A minibinder against a Flammeovirga HIRAN domain-containing protein

The target is a HIRAN domain-containing protein from Flammeovirga, and the sequence used may be just one domain of it.

Target sequence: MAQPNHINNLVDNVSKELLFEGFLSGFRHYALDDQEWEIMRQNLKLIRHATNPHDENAIAVFANSMMIGYVPKTHSEVIANYIDKGENIIPELIDVNPEATSQEKVYFRIWNYKVKLSS

The binder has 65 residues and starts as: MKLIEVKAFLVEKEDEIKSSEELDRWLREALEEARRIAKEQGIDEVYIAALLKIGGKWLLILETR

Predicted starting complex, target first:
Amino acid sequence: MAQPNHINNLVDNVSKELLFEGFLSGFRHYALDDQEWEIMRQNLKLIRHATNPHDENAIAVFANSMMIGYVPKTHSEVIANYIDKGENIIPELIDVNPEATSQEKVYFRIWNYKVKLSS
Amino acid sequence: MKLIEVKAFLVEKEDEIKSSEELDRWLREALEEARRIAKEQGIDEVYIAALLKIGGKWLLILETR
Repeated sequence: MAQPNHINNLVDNVSKELLFEGFLSGFRHYALDDQEWEIMRQNLKLIRHATNPHDENAIAVFANSMMIGYVPKTHSEVIANYIDKGENIIPELIDVNPEATSQEKVYFRIWNYKVKLSS
Repeated sequence: MKLIEVKAFLVEKEDEIKSSEELDRWLREALEEARRIAKEQGIDEVYIAALLKIGGKWLLILETR
């Protein structure tokens, strides 16, 4: 077992920048009941799909192990560039509305987290 | 674009985790410890904001609100 690091006190060298806020694109291909929505409210992940033949800037959004849609094309190039540069790009689920139209079921944000190392 | 200051605990771990179970255990233990410390300081919520891999180490950001 790896030895855990000691947890320090709160730090003030972390910041974040909002890159995108809006609805998930392409969700209409996944029909989920209310129970499945509740299970899937956690753990959004962005997966870069650089090999997509129709959009080399494609970024898939996963909930746990299930792909639920894409970052909208209005922002995918900018965010893909950040990801490809190695920036710390983190999605945040804001709201899930199973009764909305498919274009409005999932509302989320994408952050760029910045950590300034003191040395 | 506007930078937002984040109050967080940072937890580092060497890149020697060998399984997803070991990773999950580390995340749980780190979150529990951060919540204990936060409660002593009057902070109501701590959540996992990000898990990064930097320079061969895991860096866990536990954000407060």

The site on the target comprises a loop running from Asn5 to Asn13, the strand from Val14 to Leu18, and a neighbouring surface formed by Asn88, Ile90, Trp111, Tyr113, Val115 and Leu117. Binder residues Ile4, Val6 and Ala8 make backbone hydrogen bonds with target Lys16, Val14 and Val11, respectively. All structures and outcomes here are model predictions, and experiments might show otherwise.

A script chooses the changes and applies them to the running best, initially the starting design. Changes always refer to the binder.

1. The first candidate is p.Ile4Glu. In the binder's first strand, Ile4 bonds to the backbone of target Lys16 and packs against that residue and Trp111. The model predicts essentially unaltered binding, and the change is not kept. Glutamate loses the packing on Lys16 but retains the backbone bond and the Trp111 contact, which appear sufficient in this setting.

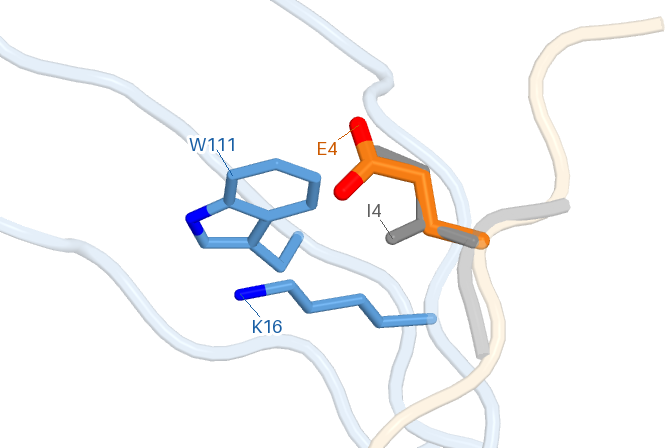
Close-up of p.Ile4Glu, with the old side chain gray, the new one orange, and target Lys16 and Trp111 blue. Throughout, dashed lines are the polar contacts of just the one model drawn; only those that persist from model to model count as bonds in the text.

2. Next comes p.Leu3Trp/p.Ile4Gln/p.Ala49Leu. Leu3 rests on target Glu17 and Lys114, Ile4 on Lys16 and Trp111, and Ala49, in the third strand, on Tyr113. The candidate is predicted to bind far less strongly than the running best. No reliable placement emerges. Two enlarged side chains may crowd the interface, but the three changes cannot be separated.

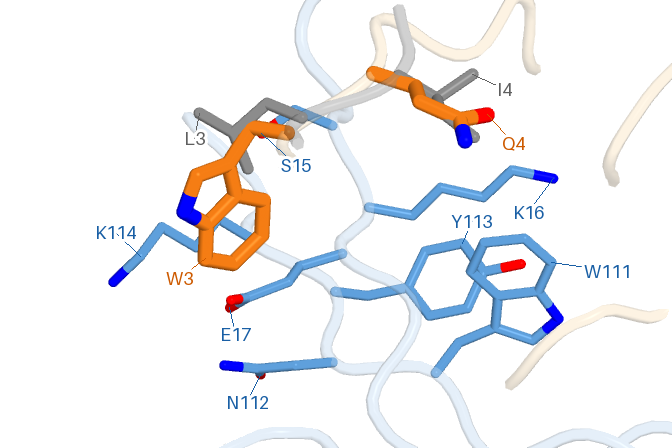
Close-up of p.Leu3Trp/p.Ile4Gln near target Lys16, Glu17, Trp111 and Lys114.

3. In p.Phe9Tyr/p.Glu22Lys/p.Leu52Lys, the second strand's Phe9 starts out against target Ile7, Asn9 and Leu10, and the third strand's Leu52 against Asn88; helical Glu22 has no stable partner. These changes are computed to weaken binding. The binder sits differently, with Tyr9 and Lys22 making no lasting contact and Lys52 only grazing target Asn88. Added polarity at two packing positions is a possible cause.

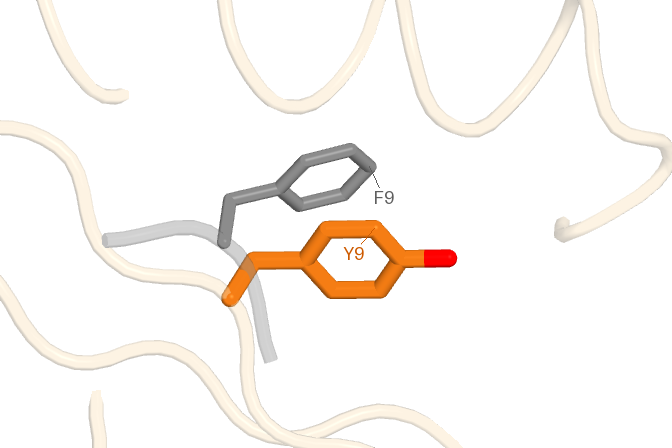
Close-up of p.Phe9Tyr with the binders superposed and no target residue near enough to draw.

4. The candidate p.Ala8Glu/p.Phe9Leu/p.Leu59Ala alters Ala8, backbone-bonded to target Val11, Phe9, which lies on the target loop, and the fourth strand's Leu59, which meets target Val115. If these changes are applied, predicted binding falls sharply. The model cannot place the binder with confidence. Crowding at position 8 and lost hydrophobic surface at the other two could each contribute.

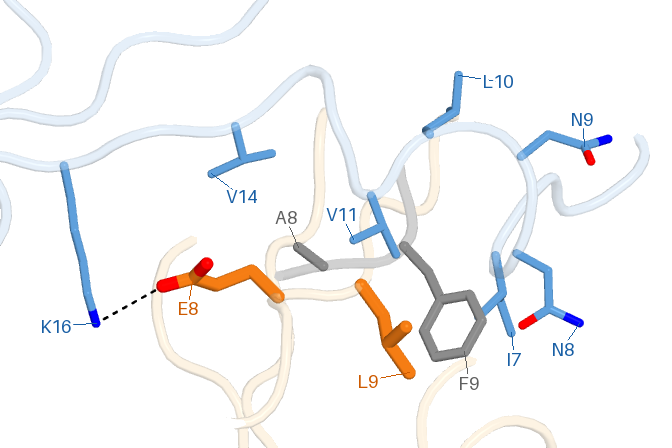
Close-up of p.Ala8Glu/p.Phe9Leu beside target Ile7, Asn9, Leu10 and Val11.

5. The change p.Ile54Gln replaces a third-strand residue with no persistent target contact. Modelled binding improves, and this candidate becomes the running best. Gln54 brushes target Asn88, Val115 and Leu117. Binder Ala50 takes over from Ala49 against target Tyr113, and binder Leu52 gains target Ile90, while binder Leu10 leaves target Val14. A neutral amide may suit this partly polar edge, although its light contacts do not fully explain the gain.

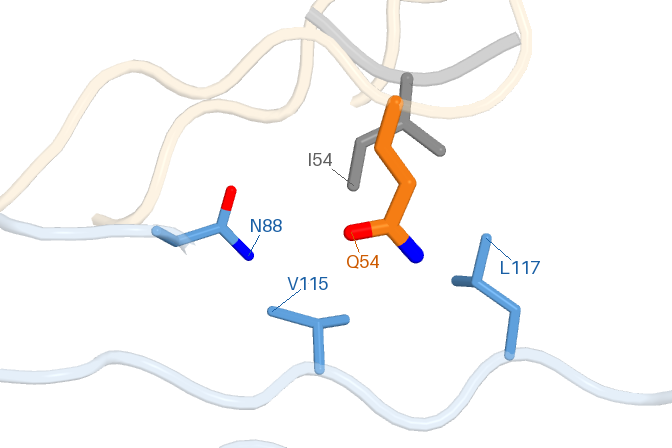
Close-up of p.Ile54Gln with target Asn88, Val115 and Leu117.

6. With Gln54 carried forward, p.Leu59Phe alters the leucine that lies against target Val115. The model reports impaired binding. Phenylalanine packs on target Leu117 instead, and a new bond from binder Gln54 to the target Val115 backbone does not compensate. The flat ring probably fits this spot less well than a branched aliphatic chain.

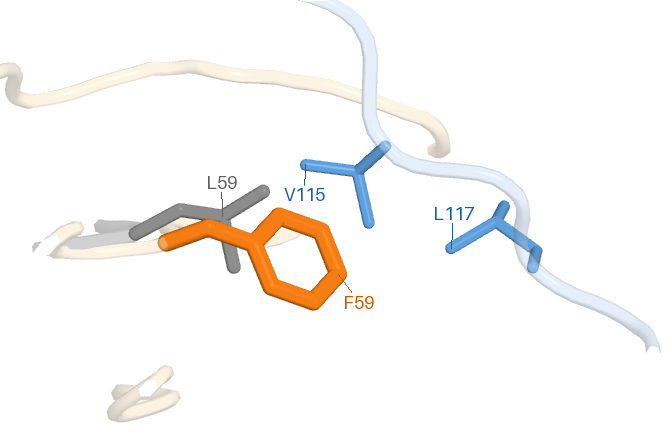
Close-up of p.Leu59Phe with target Val115 and Leu117.

7. The candidate p.Val6Leu/p.Phe9Met/p.Glu63Ala spans the interface. Loop residue Val6 lies along target Val14 to Lys16, and Phe9 on the target loop. Glu63, in the fourth strand, forms a salt bridge with target Lys16 and a hydrogen bond with Tyr113. Predicted binding is much weaker than that of the running best. The binder adopts another position, where none of the new residues holds a contact. Alanine cannot supply either polar interaction, though the other changes may share responsibility.

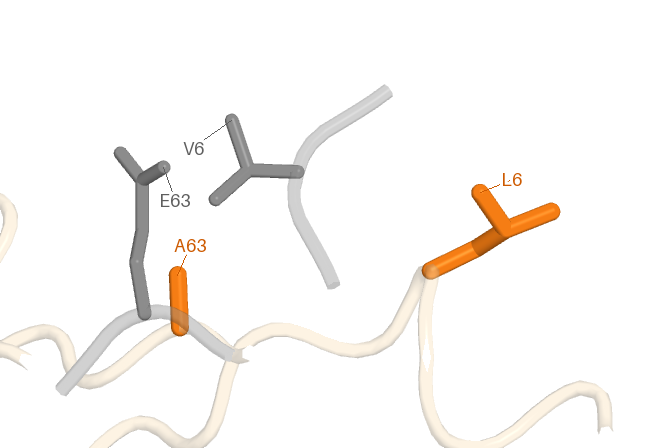
Close-up of p.Val6Leu/p.Glu63Ala with the binders superposed and no target residue in range.

8. The change p.Val6Trp acts on the valine that bonds to the backbone of target Val14 and packs on Val14, Ser15 and Lys16. It is predicted to weaken binding greatly. The binder shifts, tryptophan only skims target Val14 and Lys16, and the backbone bonds from binder positions 4, 6 and 8 all disappear. The indole is probably too bulky to let the chains lie together.

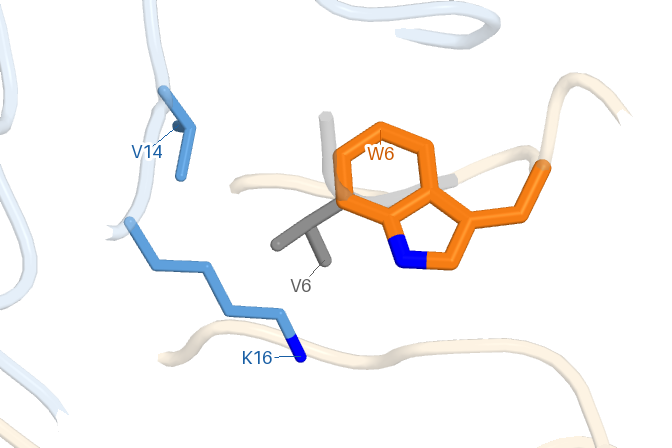
Superposed close-up of p.Val6Trp with target Val14 and Lys16.

9. In p.Ala8Ile, the residue replaced is the alanine whose backbone pairs with target Val11. With this change, computed binding drops steeply. Isoleucine reaches target Val14, but the backbone bond goes, and binder Phe9 and Ile43 lose target Leu10. A branched side chain seems to prop the backbones apart.

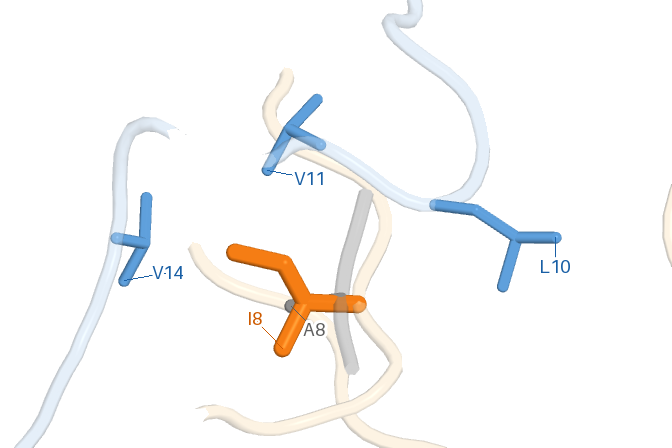
Close-up of p.Ala8Ile with target Leu10, Val11 and Val14.

10. The candidate p.Ile4Leu/p.Ile61Phe/p.Glu63Val involves Ile4, engaged with target Lys16 and Trp111, the fourth strand's Ile61, on target Val14 and Tyr113, and Glu63, the polar partner of Lys16 and Tyr113. Modelled binding deteriorates severely. The binder settles differently, leaving all three positions without stable contacts. Losing the carboxylate and adding a ring nearby are both plausible causes.

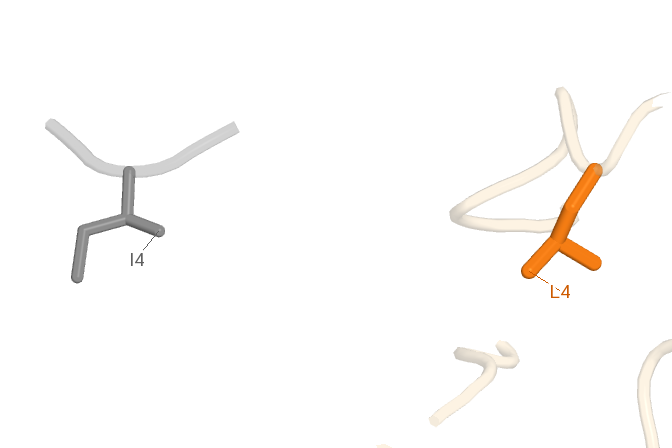
Close-up of p.Ile4Leu with the binders superposed and no target residue close enough to show.

11. The change p.Gln54Glu exchanges the amide lightly touching target Asn88, Val115 and Leu117 for a carboxylate. The model predicts impaired binding. Glu54 keeps no regular contact, and binder Trp26 loses a hydrogen bond to target Asn5. Since the two side chains are similar in shape, the charge or the missing hydrogen-bond donor is the likely problem.

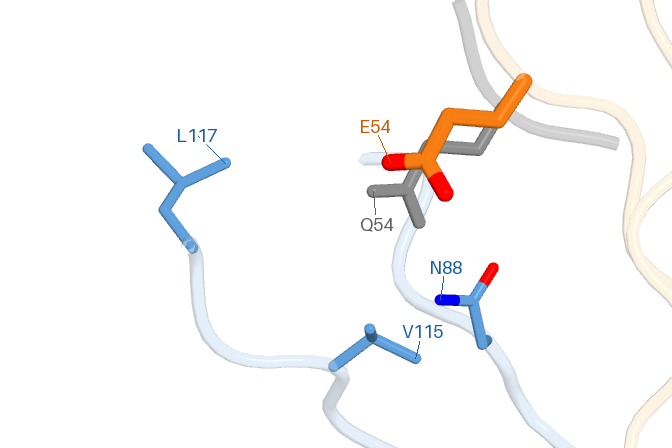
Close-up of p.Gln54Glu with target Asn88, Val115 and Leu117.

12. In p.Leu3Glu/p.Glu12Val/p.Thr64Trp, Leu3 initially packs on target Glu17 and Lys114, while strand residues Glu12 and Thr64 graze target Leu117 and Leu10, respectively. The candidate is expected to bind less strongly than the running best. Glu3 hydrogen-bonds to target Ser15, Val12 skims target His6, and Trp64 finds no partner. Binder Ala8 also loses its backbone bond. Repulsion between Glu3 and target Glu17 may contribute, but no change is isolated.

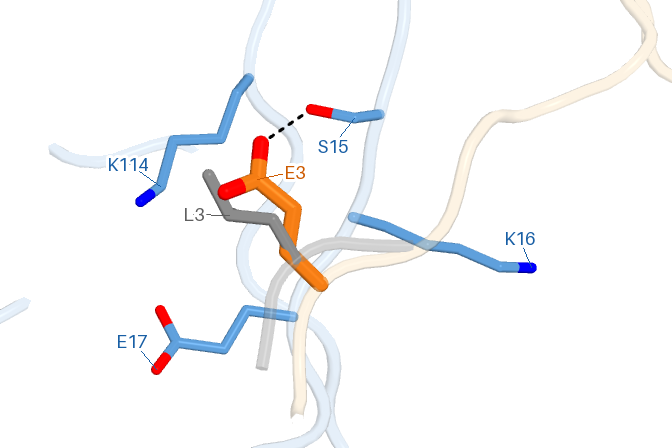
Close-up of p.Leu3Glu with target Ser15, Lys16, Glu17 and Lys114.

13. The change p.Gln41Arg lengthens a helix residue that lightly meets target Asn8, Asn9 and Leu10. It is predicted to leave binding about the same and is not kept. Arginine hydrogen-bonds to target Asn9 and the Asn8 backbone, while binder Ile43 loses target Leu10. Such bonds may gain little if they merely replace bonds to water.

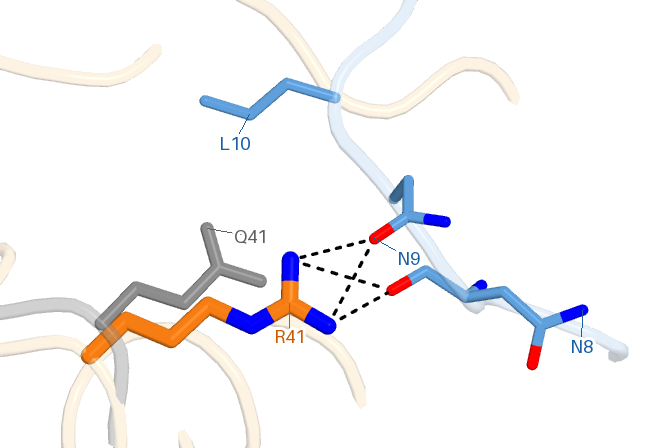
Close-up of p.Gln41Arg with target Asn8, Asn9 and Leu10.

14. The candidate p.Ile4Glu/p.Leu27Lys/p.Ala30Gln combines Ile4, still engaged with target Lys16 and Trp111, with two helix positions. Leu27 has no lasting contact, and Ala30 brushes target Asn5 and Ile7. With these changes, predicted binding stays flat, and the running best stands. Glu4 retains the backbone bond and Trp111 contact, Lys27 remains unengaged, and Gln30 grazes target Ile7. The backbone pairing again seems to suffice.

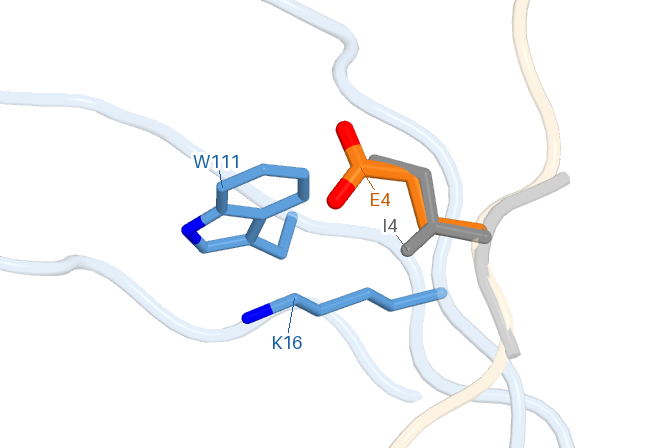
Close-up of p.Ile4Glu with target Lys16 and Trp111.

15. In p.Lys2Leu/p.Glu5Ser/p.Val11Gln, Lys2 and Glu5 only skim the target strand, whereas the second strand's Val11 packs on target Asn5 and Ile7. Computed binding holds steady, and the changes are dropped. Leu2 and Ser5 remain marginal, and Gln11 just reaches target Asn5. Packing on target Ile7 diminishes, perhaps offset by a bond from binder Gln54 to the target Val115 backbone.

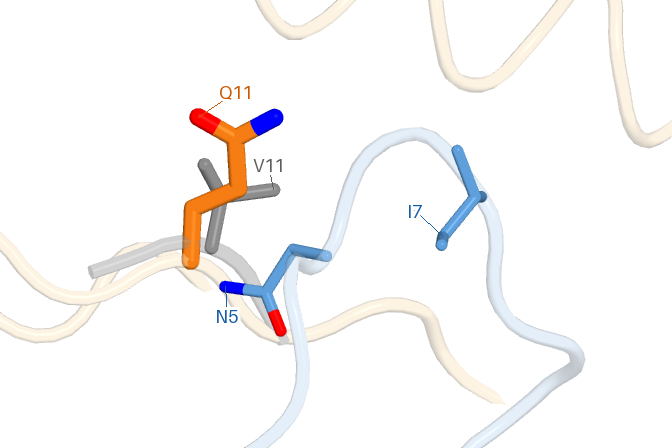
Close-up of p.Val11Gln with target Asn5 and Ile7.

16. The candidate p.Val6Pro/p.Val11Ala/p.Glu45Asn alters Val6, bonded and packed along the target strand, Val11, on target Asn5 and Ile7, and loop residue Glu45, which has no stable partner. The model predicts improved binding, and all three changes enter the running best. Proline lacks an amide hydrogen and gives up the bond to target Val14, yet still packs on Val14, Ser15 and Lys16. Ala11 keeps target Ile7, and Asn45 stays unengaged. Binder Ile4 regains packing on target Lys16, and Gln54 bonds to the target Val115 backbone. Proline may stiffen the loop usefully, but the credit cannot be assigned.

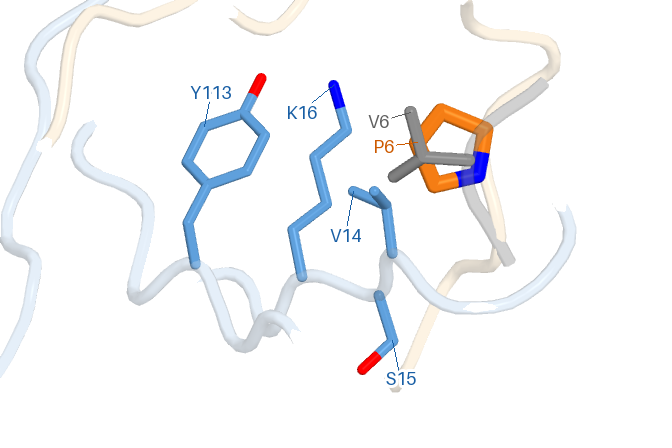
Close-up of p.Val6Pro with target Val14, Ser15, Lys16 and Tyr113.

17. In p.Phe9Trp/p.Leu10Met/p.Glu63Asp, Phe9 begins on the target loop, binder Leu10 on target Val11, and Glu63 against target Lys16 and Tyr113. Modelled binding is far weaker than that of the running best. No dependable complex is found. Each change is chemically conservative, so size and reach may matter; aspartate, for example, could fall short of its partners.

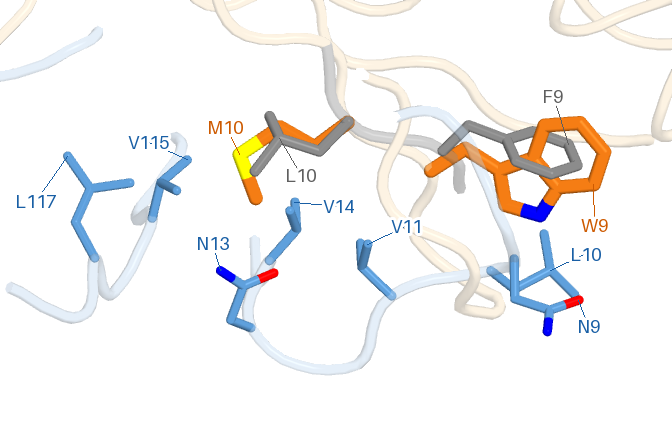
Close-up of p.Phe9Trp/p.Leu10Met overlaid on the earlier complex, near target Asn9, Leu10 and Val11.

18. The change p.Ile4Glu returns, with Ile4 backbone-bonded to target Lys16 and packed on Lys16 and Trp111. It is predicted to weaken binding greatly. The binder shifts, Glu4 holds no contact, and binder Leu3 and Pro6 lose packing along the target strand. Glutamate is tolerated in the earlier, Val6-containing designs, so isoleucine's packing may matter more once the neighbouring backbone bond is gone.

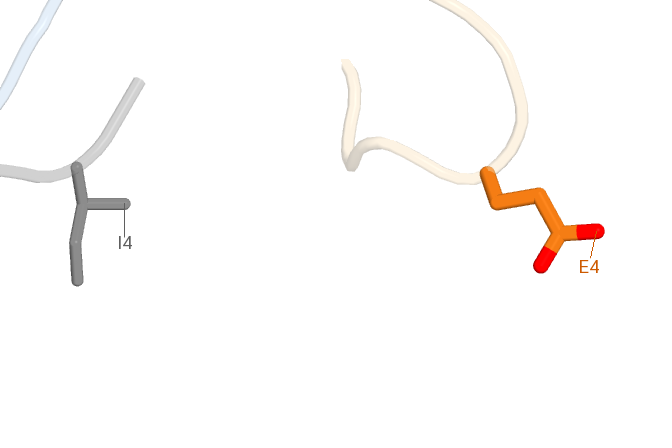
Close-up of p.Ile4Glu with the binders superposed and no target residue within drawing distance.

19. The change p.Ala8Val adds two methyl groups to the residue paired with the target Val11 backbone. With it, predicted binding falls sharply. Like isoleucine, valine touches target Val14 but forfeits the backbone bond, and binder Pro6 and Phe9 lose some packing. Even modest branching appears too much here.

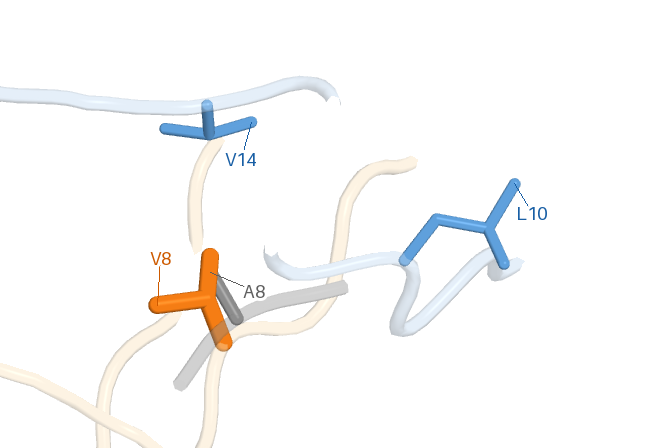
Close-up of p.Ala8Val with target Leu10 and Val14.

The best design overall is candidate 16, which carries p.Val6Pro/p.Val11Ala/p.Glu45Asn/p.Ile54Gln. It is predicted to bind far better than the start, with a confidently modelled interface.

Final sequence: MKLIEPKAFLAEKEDEIKSSEELDRWLREALEEARRIAKEQGIDNVYIAALLKQGGKWLLILETR

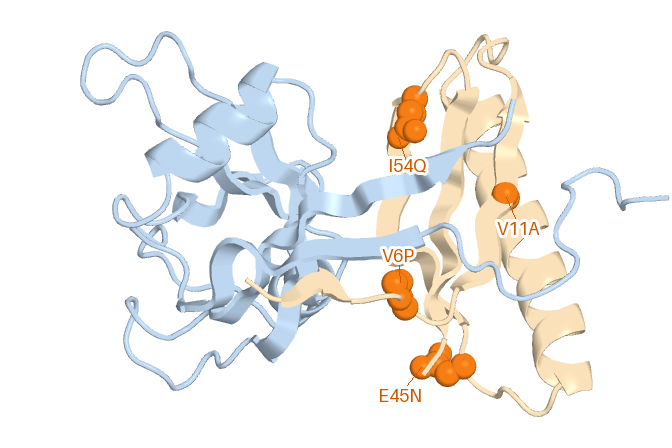
The final complex, with the target pale blue, the binder pale orange, and side chains that differ from the start as orange spheres.

The predictions favor a binder that lies close along the target's loop and strand, with backbone bonds from position 4 to target Lys16 and from position 8 to target Val11. They favor alanine at 8, compact proline or valine at 6, and isoleucine at 4, particularly alongside Pro6. On the neighbouring surface, they favor neutral glutamine at 54, which in the final design bonds to target Asn88 and the Val115 backbone, and leucine at 59 against target Val115 and Leu117.

Binder Phe9 on the target loop and Glu63 against target Lys16 and Tyr113 also look worth keeping, although both are only ever changed alongside other residues. The predictions disfavor branching at 8, tryptophan at 6, phenylalanine at 59 and a negative charge at 54, and they show no clear reward for arginine's hydrogen bonds at 41.